The target is a DUF47 domain-containing protein from Alphaproteobacteria: MLMRLFRSLMPQDERFIERFCRHSENVVGGAMAFRDMLAGKASVEACYAELCRFEDAADEVTRETVTAIHRSFVTPFDRSQILDLSTALDDTIDLMKEAGRRIRRYDVAFTPQMRDMAECALRATIEIRDAMPLLGAIQSNVSRLSQMQRQVRAAESEADDLLDAGLRALFEGTSSAGHKLTVEKVYDLVESVVDRCEDVADVIEGIVIEQV

The starting binder is a nanobody (VHH): EVQLVESGGGLVQPGGSLRLSCAASGVTSNDLSAGWFRQAPGKGREFVATHVPSRRGARTNYADSVKGRFTISRDNAGNSVYLQMNSLRAEDTAVYYCLFVDFLNLDGPPPDQYWGQGTQVTVSS

This is the structural model for those sequences.
């Protein structure tokens, strides 16, 4: 009884931050499943099923956030920025799921560069997740939030270098032209996931700028 | 049924320019990857350039031997691909082939590949 009464007194702005934390945990879970798929740690079908489960959970959190925007008197920062961040998180795991759906249909061997690029995406999502609780006190966390953005950009830069190396190896090799274009498409899908993580970090940077 | 029509080949002097075109008909997908490949007499088919649609527009890739001289591009509908070839050299003499790969709707083995018949490019004095 006292725990329920205490929770009913919790500030509404802390509830939004709690939702971002849950949302980003599902994004990390999706990134782990995506990395496991490209690393061959489990069957492609099992990894895709895990991706779908995390995406479903993230979508549920999106609906909670949208409902709360319309019903809340107090928000931690601008309502449009809350929606932007929720959308960016959801778009990231949506893209992982779509990439996984396409990749499993192509049935091509995964390269070490693809695996390492997926690891870059996972690291970027972890940096984003660890930033979510800091949004509850942005002015005292500007330096840590800036460090998150630098780390996400470093992961994207590393993924870009891996892509270039992978494409060079692909086009220097003897595989058929059709195989080359198919593997290049897989590289593009993986790179898009990493790029989306950087877009999330940019949304967070926009929120930080507005608050300081 | 998908059909590809290549055009723009011909005879040109070293240092000259040509623009190859490849038009696909019967394709309604907007998720087509395109490429140009070439085959010199007595040699295997080699990669020249690719154009892959992505969420941030398109990714292009070029063989080292043509970087800075050749540019691949697409029309807005994505059913035609072009290869602008500048500063042509004798070593660019080959039959040039376009390739389209459709990634959008594959219920069977992935993905559908469509090749042109080829267009001759000859770089000679």
């Amino acid at each position: 009884m006292l725990m329920r009464l205490f929770r009913s007194l919790m500030p509404q702005d802390e509830r939004f931050i709690e939702r971002f934390c849950r949302h980003s945990e599902n994004v990390v879970g999706g990134a782990m499943a995506f990395r496991d798929m490209l690393a061959g740690k489990a069957s492609v079908e099992a990894c895709y099923a895990e991706l779908c489960r995390f995406e479903d959970a993230a979508d549920e959190v999106t609906r909670e956030t949208v409902t709360a925007i319309h019903r809340s008197f107090v928000t931690p920062f601008d309502r449009s920025q809350i929606l932007d961040l929720s959308t960016a998180l959801d778009d990231t795991i949506d893209l992982m799921k779509e990439a996984g759906r396409r990749i499993r249909r192509y049935d091509v061997a995964f390269t070490p560069q693809m695996r390492d690029m997926a690891e870059c995406a996972l690291r970027a999502t972890i940096e984003i997740r660890d930033a979510m609780p800091l949004l509850g006190a942005i002015q005292s966390n500007v330096s840590r939030l800036s460090q998150m953005q630098r780390q996400v950009r470093a992961a994207e830069s590393e993924a870009d270098d891996l892509l270039d190396a992978g494409l060079r190896a692909l086009f220097e090799g003897t595989s058929s032209a059709g195989h080359k274009l198919t593997v290049e498409k897989v590289y593009d899908l993986v790179e898009s996931v990493v790029d989306r993580c950087e877009d999330v970090a940019d949304v967070i940077e926009g929120i930080v700028i507005e608050q300081v | 049924e998908v059909q590809l029509v290549e055009s723009g080949g011909g005879l040109v002097q070293p240092g000259g320019s040509l623009r190859l075109s490849c038009a696909a008909s019967g394709v309604t997908s907007n998720d087509l990857s395109a490429g140009w490949f070439r085959q010199a007499p007595g040699k295997g088919r080699e990669f020249v350039a690719t154009h892959v649609p992505s969420r941030r527009g398109a990714r292009t890739n070029y063989a080292d031997s043509v970087k800075g001289r050749f540019t691949i591009s697409r029309d807005n509908a994505g059913n035609s691909v072009y290869l602008q070839m500048n500063s042509l050299r004798a070593e660019d003499t080959a039959v040039y082939y376009c390739l389209f790969v459709d990634f959008l709707n594959l219920d069977g083995p992935p993905p559908d590949q469509y090749w042109g018949q080829g267009t001759q490019v000859t770089v000679s004095s």

The site is almost entirely helical. Target F171, A177 and L181 form a hydrophobic patch, met by the binder's framework, CDR2 and CDR3. CDR2 also follows an acidic stretch (target E184, D188, D195 and D199), while CDR1 and CDR3 reach basic residues (target R102, R105 and K185).

Numbering is sequential along each chain and follows no antibody scheme. All structures and outcomes are computed predictions rather than measurements, so real binding may differ. Every replacement is made in the current lead, the best binder so far.

## Variant 1

R59→L replaces a CDR2 arginine lying against target L163, and P110→G a CDR3 proline grazing target R105. The pair is predicted to strengthen binding and is carried forward. Binder L59 contacts target L163, L167 and D188, binder S54 gains a hydrogen bond to that aspartate, and binder G110 only brushes target Y106. Leucine probably suits the neighbouring target leucines, although its contribution is not isolated.

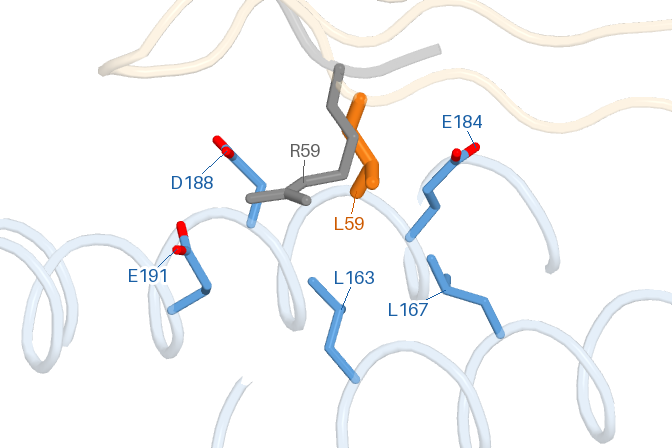
R59→L near target L163, L167 and D188, with the old side chain gray, the new one orange and target residues blue. Each close-up shows one of several predicted models, with close polar atoms joined by dashes; only those that persist from model to model count as bonds in the text.

## Variant 2

G35→F enlarges a CDR1 residue that grazes target L181. R55→K alters a CDR2 arginine that contacts target S192, lies near target R196 and pairs with target D199. The variant is predicted to bind far worse. No reliable binding arrangement emerges; phenylalanine may lack room, but either replacement could be responsible.

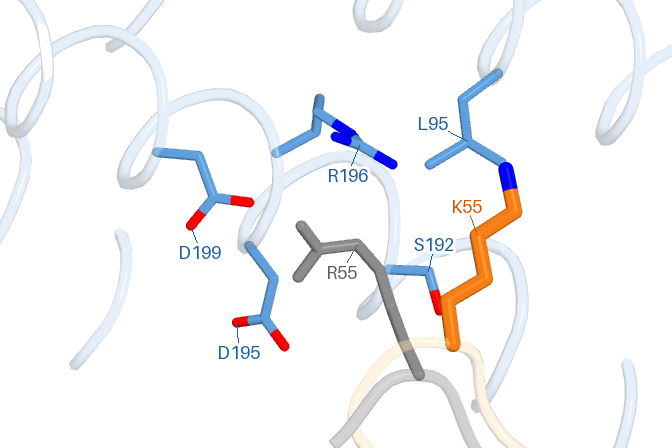
R55→K laid onto the earlier design's pose, near target S192, R196 and D199.

## Variant 3

L59→V shortens the side chain meeting target L163, L167 and D188, while L99→F enlarges a CDR3 contact with target A177 and L181. The predicted effect is negative. Valine only skims target E184 and D188, and phenylalanine adds target G178 to its contacts. Losing reach to the target leucines plausibly outweighs that addition.

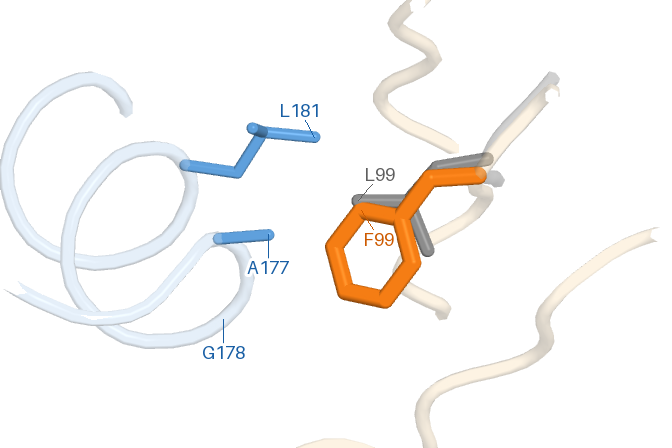
L99→F beside target A177, G178 and L181.

## Variant 4

T50→P replaces a CDR2 threonine that rests on target F171 and L181 and hydrogen-bonds to target E184. R55→G removes the side chain meeting target S192 and D199. Together they are predicted to destabilize the complex greatly. Proline loses the hydrogen bond and target L181, and glycine makes no lasting contact. Both may also disturb the backbone.

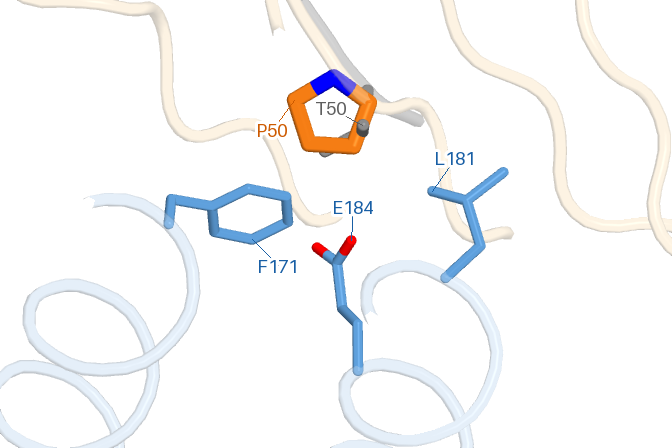
T50→P beside target F171, L181 and E184.

## Variant 5

S33→N changes a CDR1 contact with target L181, and R56→N a CDR2 arginine salt-bridged to target D195 and D199. Predicted binding is about the same, and neither is kept. Binder N33 hydrogen-bonds to the backbone of target L181, and binder N56 to target D195, perhaps offsetting the lost salt bridges.

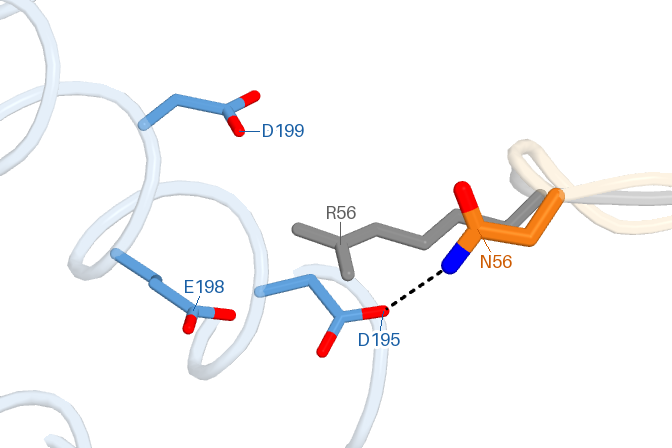
R56→N near target D195, E198 and D199.

## Variant 6

R56→E reverses the charge paired with target D195 and D199, and L59→T alters the contact with target L163, L167 and D188. This is predicted to weaken binding. Glutamate sits near target D195, threonine scarcely reaches the target, and binder S54 loses its hydrogen bond. Charge repulsion and reduced hydrophobic contact are both likely costs.

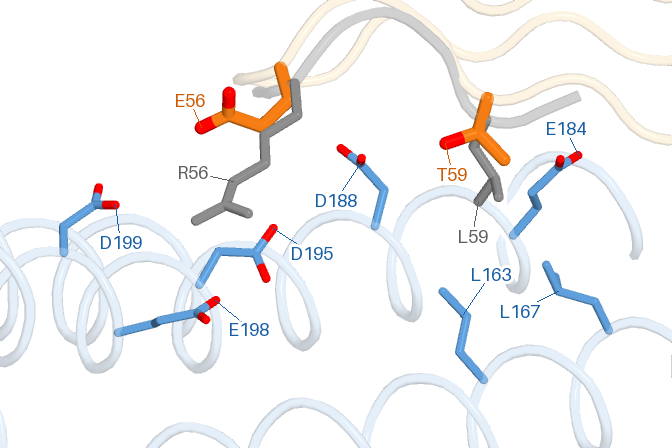
L59→T and R56→E near target L163, L167, D195 and D199.

## Variant 7

L32→A trims a CDR1 residue with no stable target contact, and L106→E replaces a CDR3 leucine lying against target R105 and Y106. The variant is predicted to bind better and becomes the current lead. Binder E106 still meets target R105 and forms a salt bridge with target R101, while binder A32 stays unengaged. The backbone of binder P53 hydrogen-bonds to target K185. Charge complementarity at this basic patch is the likeliest explanation.

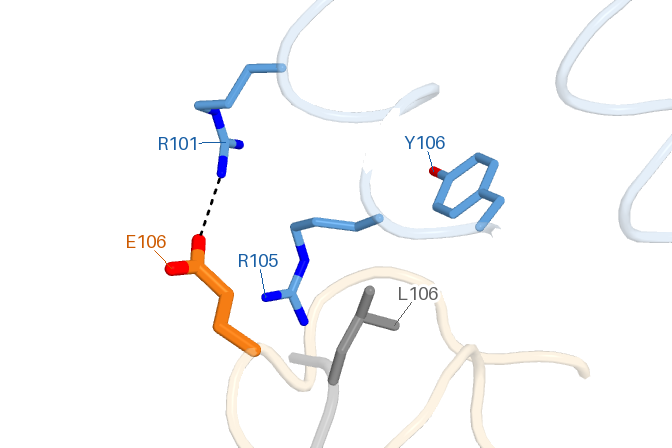
L106→E beside target R101, R105 and Y106.

## Variant 8

In CDR3, L99→W alters the contact with target A177 and L181, and P109→L replaces a proline brushing target R105. The predicted effect is strongly negative. The binder cannot be placed with confidence, possibly because tryptophan is too large for the hydrophobic patch.

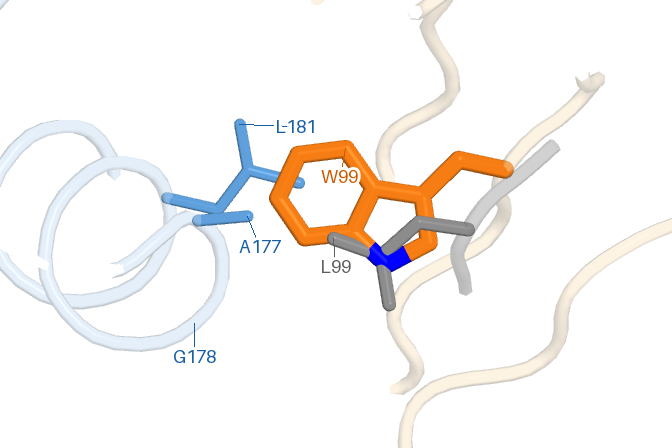
L99→W with target A177, G178 and L181.

## Variant 9

S33→A changes a contact with target L181, and T50→E replaces the threonine engaging target F171, L181 and E184. Binding is predicted to weaken sharply. No dependable complex is available to explain this, but a glutamate beside target E184 would probably be repelled.

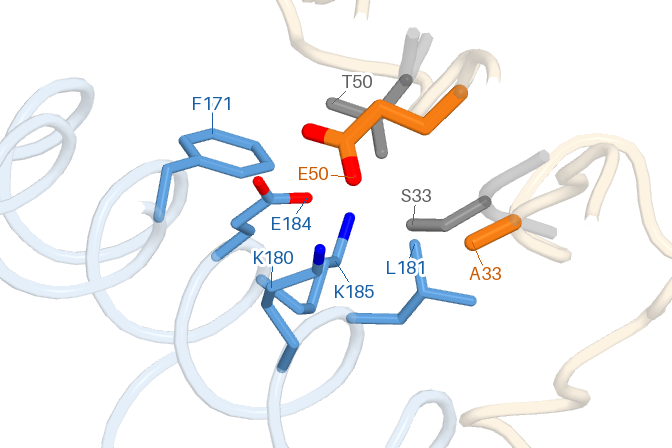
T50→E and S33→A with target F171, L181 and E184.

## Variant 10

A34→M lengthens a CDR1 residue grazing target L181, and L99→D replaces the leucine against target A177 and L181. These replacements are predicted to destabilize the complex severely, leaving its geometry uncertain. Burying a carboxylate against nonpolar residues is a likely penalty, though methionine may contribute.

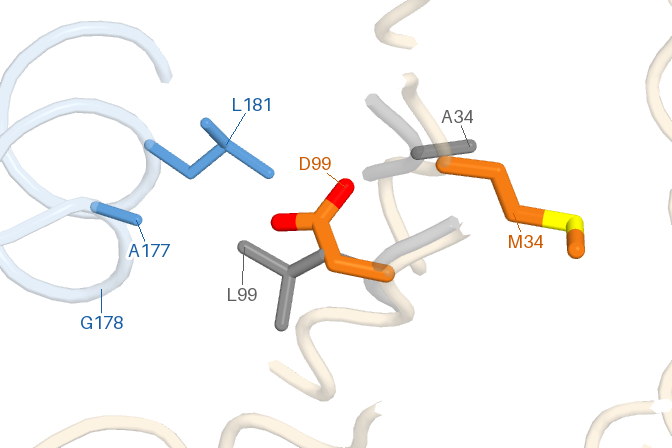
L99→D and A34→M laid onto the earlier design's pose, near target A177 and L181.

## Variant 11

A34→V alters the alanine skimming target L181, and G108→S a CDR3 glycine without a persistent contact. The predicted effect is neutral, so the current lead stands. Valine remains marginal to the interface, and serine gains a backbone hydrogen bond with target R105 that brings no evident benefit.

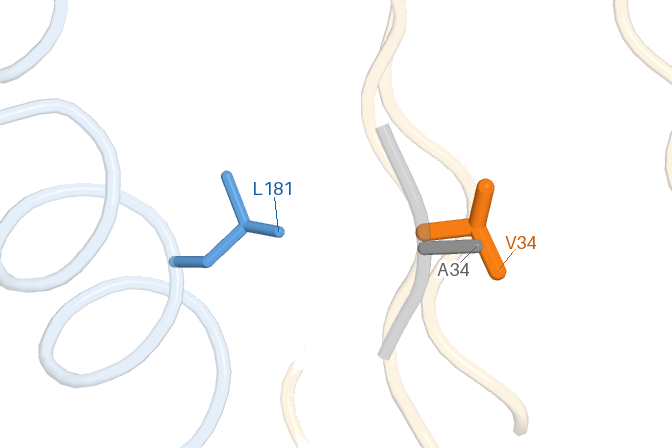
A34→V beside target L181.

## Variant 12

R56→W replaces the arginine engaging target D195 and D199, and F103→S removes a CDR3 ring resting on target Y106, T182 and K185. The result is predicted to bind much worse. Tryptophan meets target S192 and R196, serine retains only target Y106, and binder E106 loses its salt bridge. Lost aromatic packing and lost charge pairing may both matter.

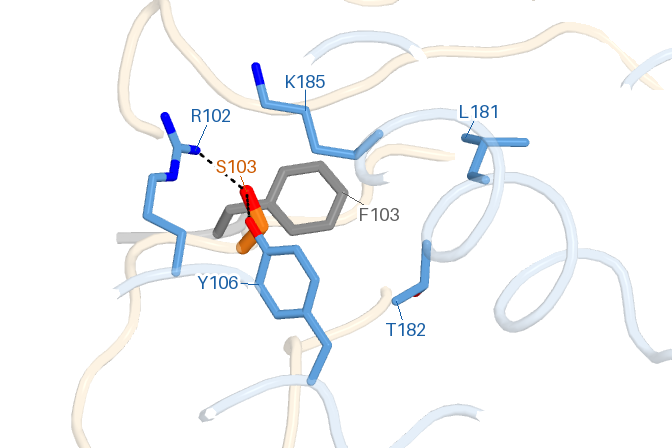
F103→S near target Y106, T182 and K185.

## Variant 13

S33→Y enlarges the serine against target L181, and S54→H the CDR2 serine hydrogen-bonded to target D188. The pair is predicted to weaken binding greatly. Tyrosine contacts target E184 and K185 and bonds to target D188, which histidine hardly reaches. Binder T50 loses its hydrogen bond, and binder F37 its contact with target L181, suggesting that the added bulk displaces neighbours.

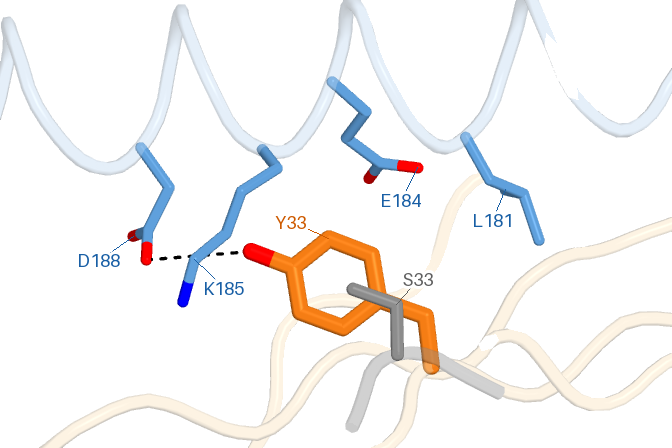
S33→Y near target L181, E184, K185 and D188.

## Variant 14

R55→I replaces an arginine that now rests on target L95, and L99→I reshapes the contact with target A177 and L181. The predicted effect is positive, and both enter the current lead. Binder I55 lies against target S192 and R196, while binder I99 keeps the leucine's partners. Removing a positive charge near target R196 may help, as may a better fit at position 99.

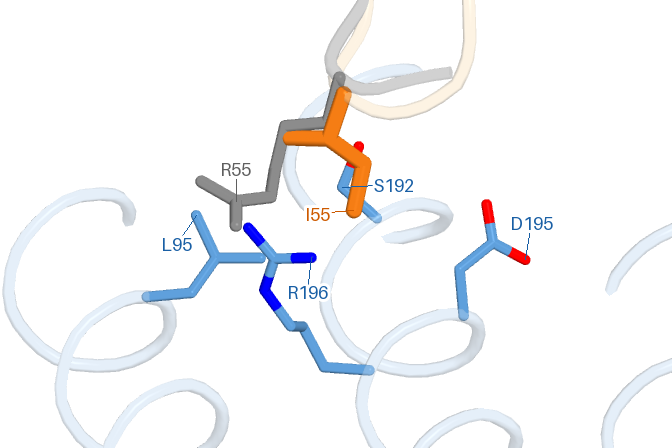
R55→I near target L95, S192 and R196.

## Variant 15

T50→N replaces the threonine meeting target F171, L181 and E184, and D107→Y a CDR3 aspartate grazing target R105. This variant is predicted to bind far worse. Asparagine keeps the hydrogen bond to target E184 but loses target F171, and tyrosine finds no stable partner. The salt bridge from binder D64 to target R168 also disappears. Threonine's shape may therefore matter alongside its hydroxyl.

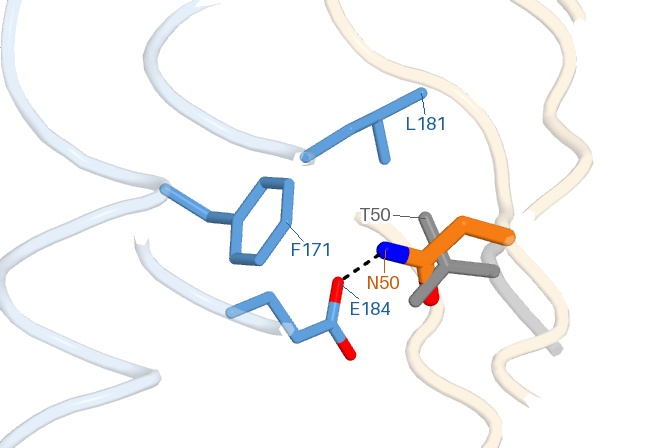
T50→N beside target F171, L181 and E184.

## Variant 16

D31→G removes a CDR1 aspartate salt-bridged to target R102 and K185, and D107→N neutralizes the residue brushing target R105. Predicted binding is essentially unchanged, and neither is adopted. Glycine makes no lasting contact, while asparagine still skims target R105. The lost salt bridges may be worth little because water competes for them.

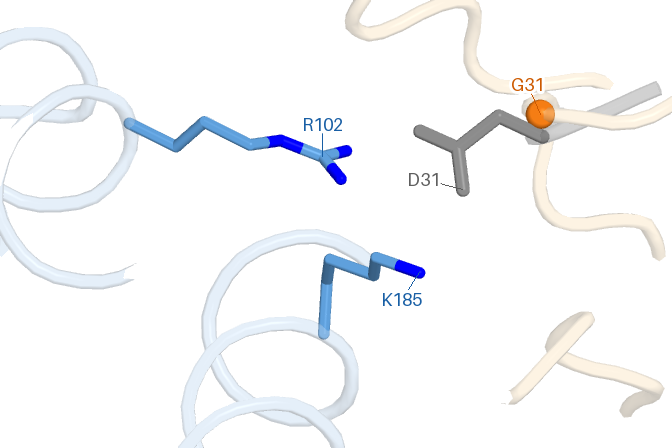
D31→G near target R102 and K185.

## Final design

The best design overall is variant 14, which carries L32→A, R55→I, R59→L, L99→I, L106→E and P110→G. It is predicted to bind far better than the starting nanobody, with a confidently modelled interface.

Its sequence is: EVQLVESGGGLVQPGGSLRLSCAASGVTSNDASAGWFRQAPGKGREFVATHVPSIRGALTNYADSVKGRFTISRDNAGNSVYLQMNSLRAEDTAVYYCIFVDFLNEDGPGPDQYWGQGTQVTVSS

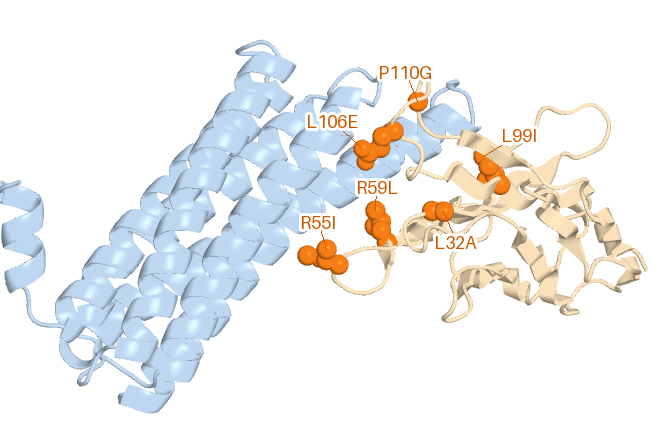
The whole final complex, with the target pale blue, the binder pale orange and side chains that differ from the start as orange spheres.

The predictions favor a close nonpolar fit over target F171, A177 and L181, supplied by binder F37, F47, T50, I99, V101 and W115. Because replacements come in pairs, preferences at single positions are inferences. On the binder, they point to isoleucine or leucine at 99, threonine at 50 for both packing and a hydrogen bond to target E184, leucine at 59 to reach target L167, and an aromatic ring at 103.

Around this core, the favored binder has a small hydrogen-bond donor at 54, isoleucine at 55, arginine or a neutral donor at 56 facing target D195, and glutamate at 106 facing target R101. The predictions argue against aromatic or acidic residues at binder position 99, added bulk such as rings at 33, 35 or 54, shorter side chains at 59, and negative charge at 50 or 56, opposite the target's acidic stretch.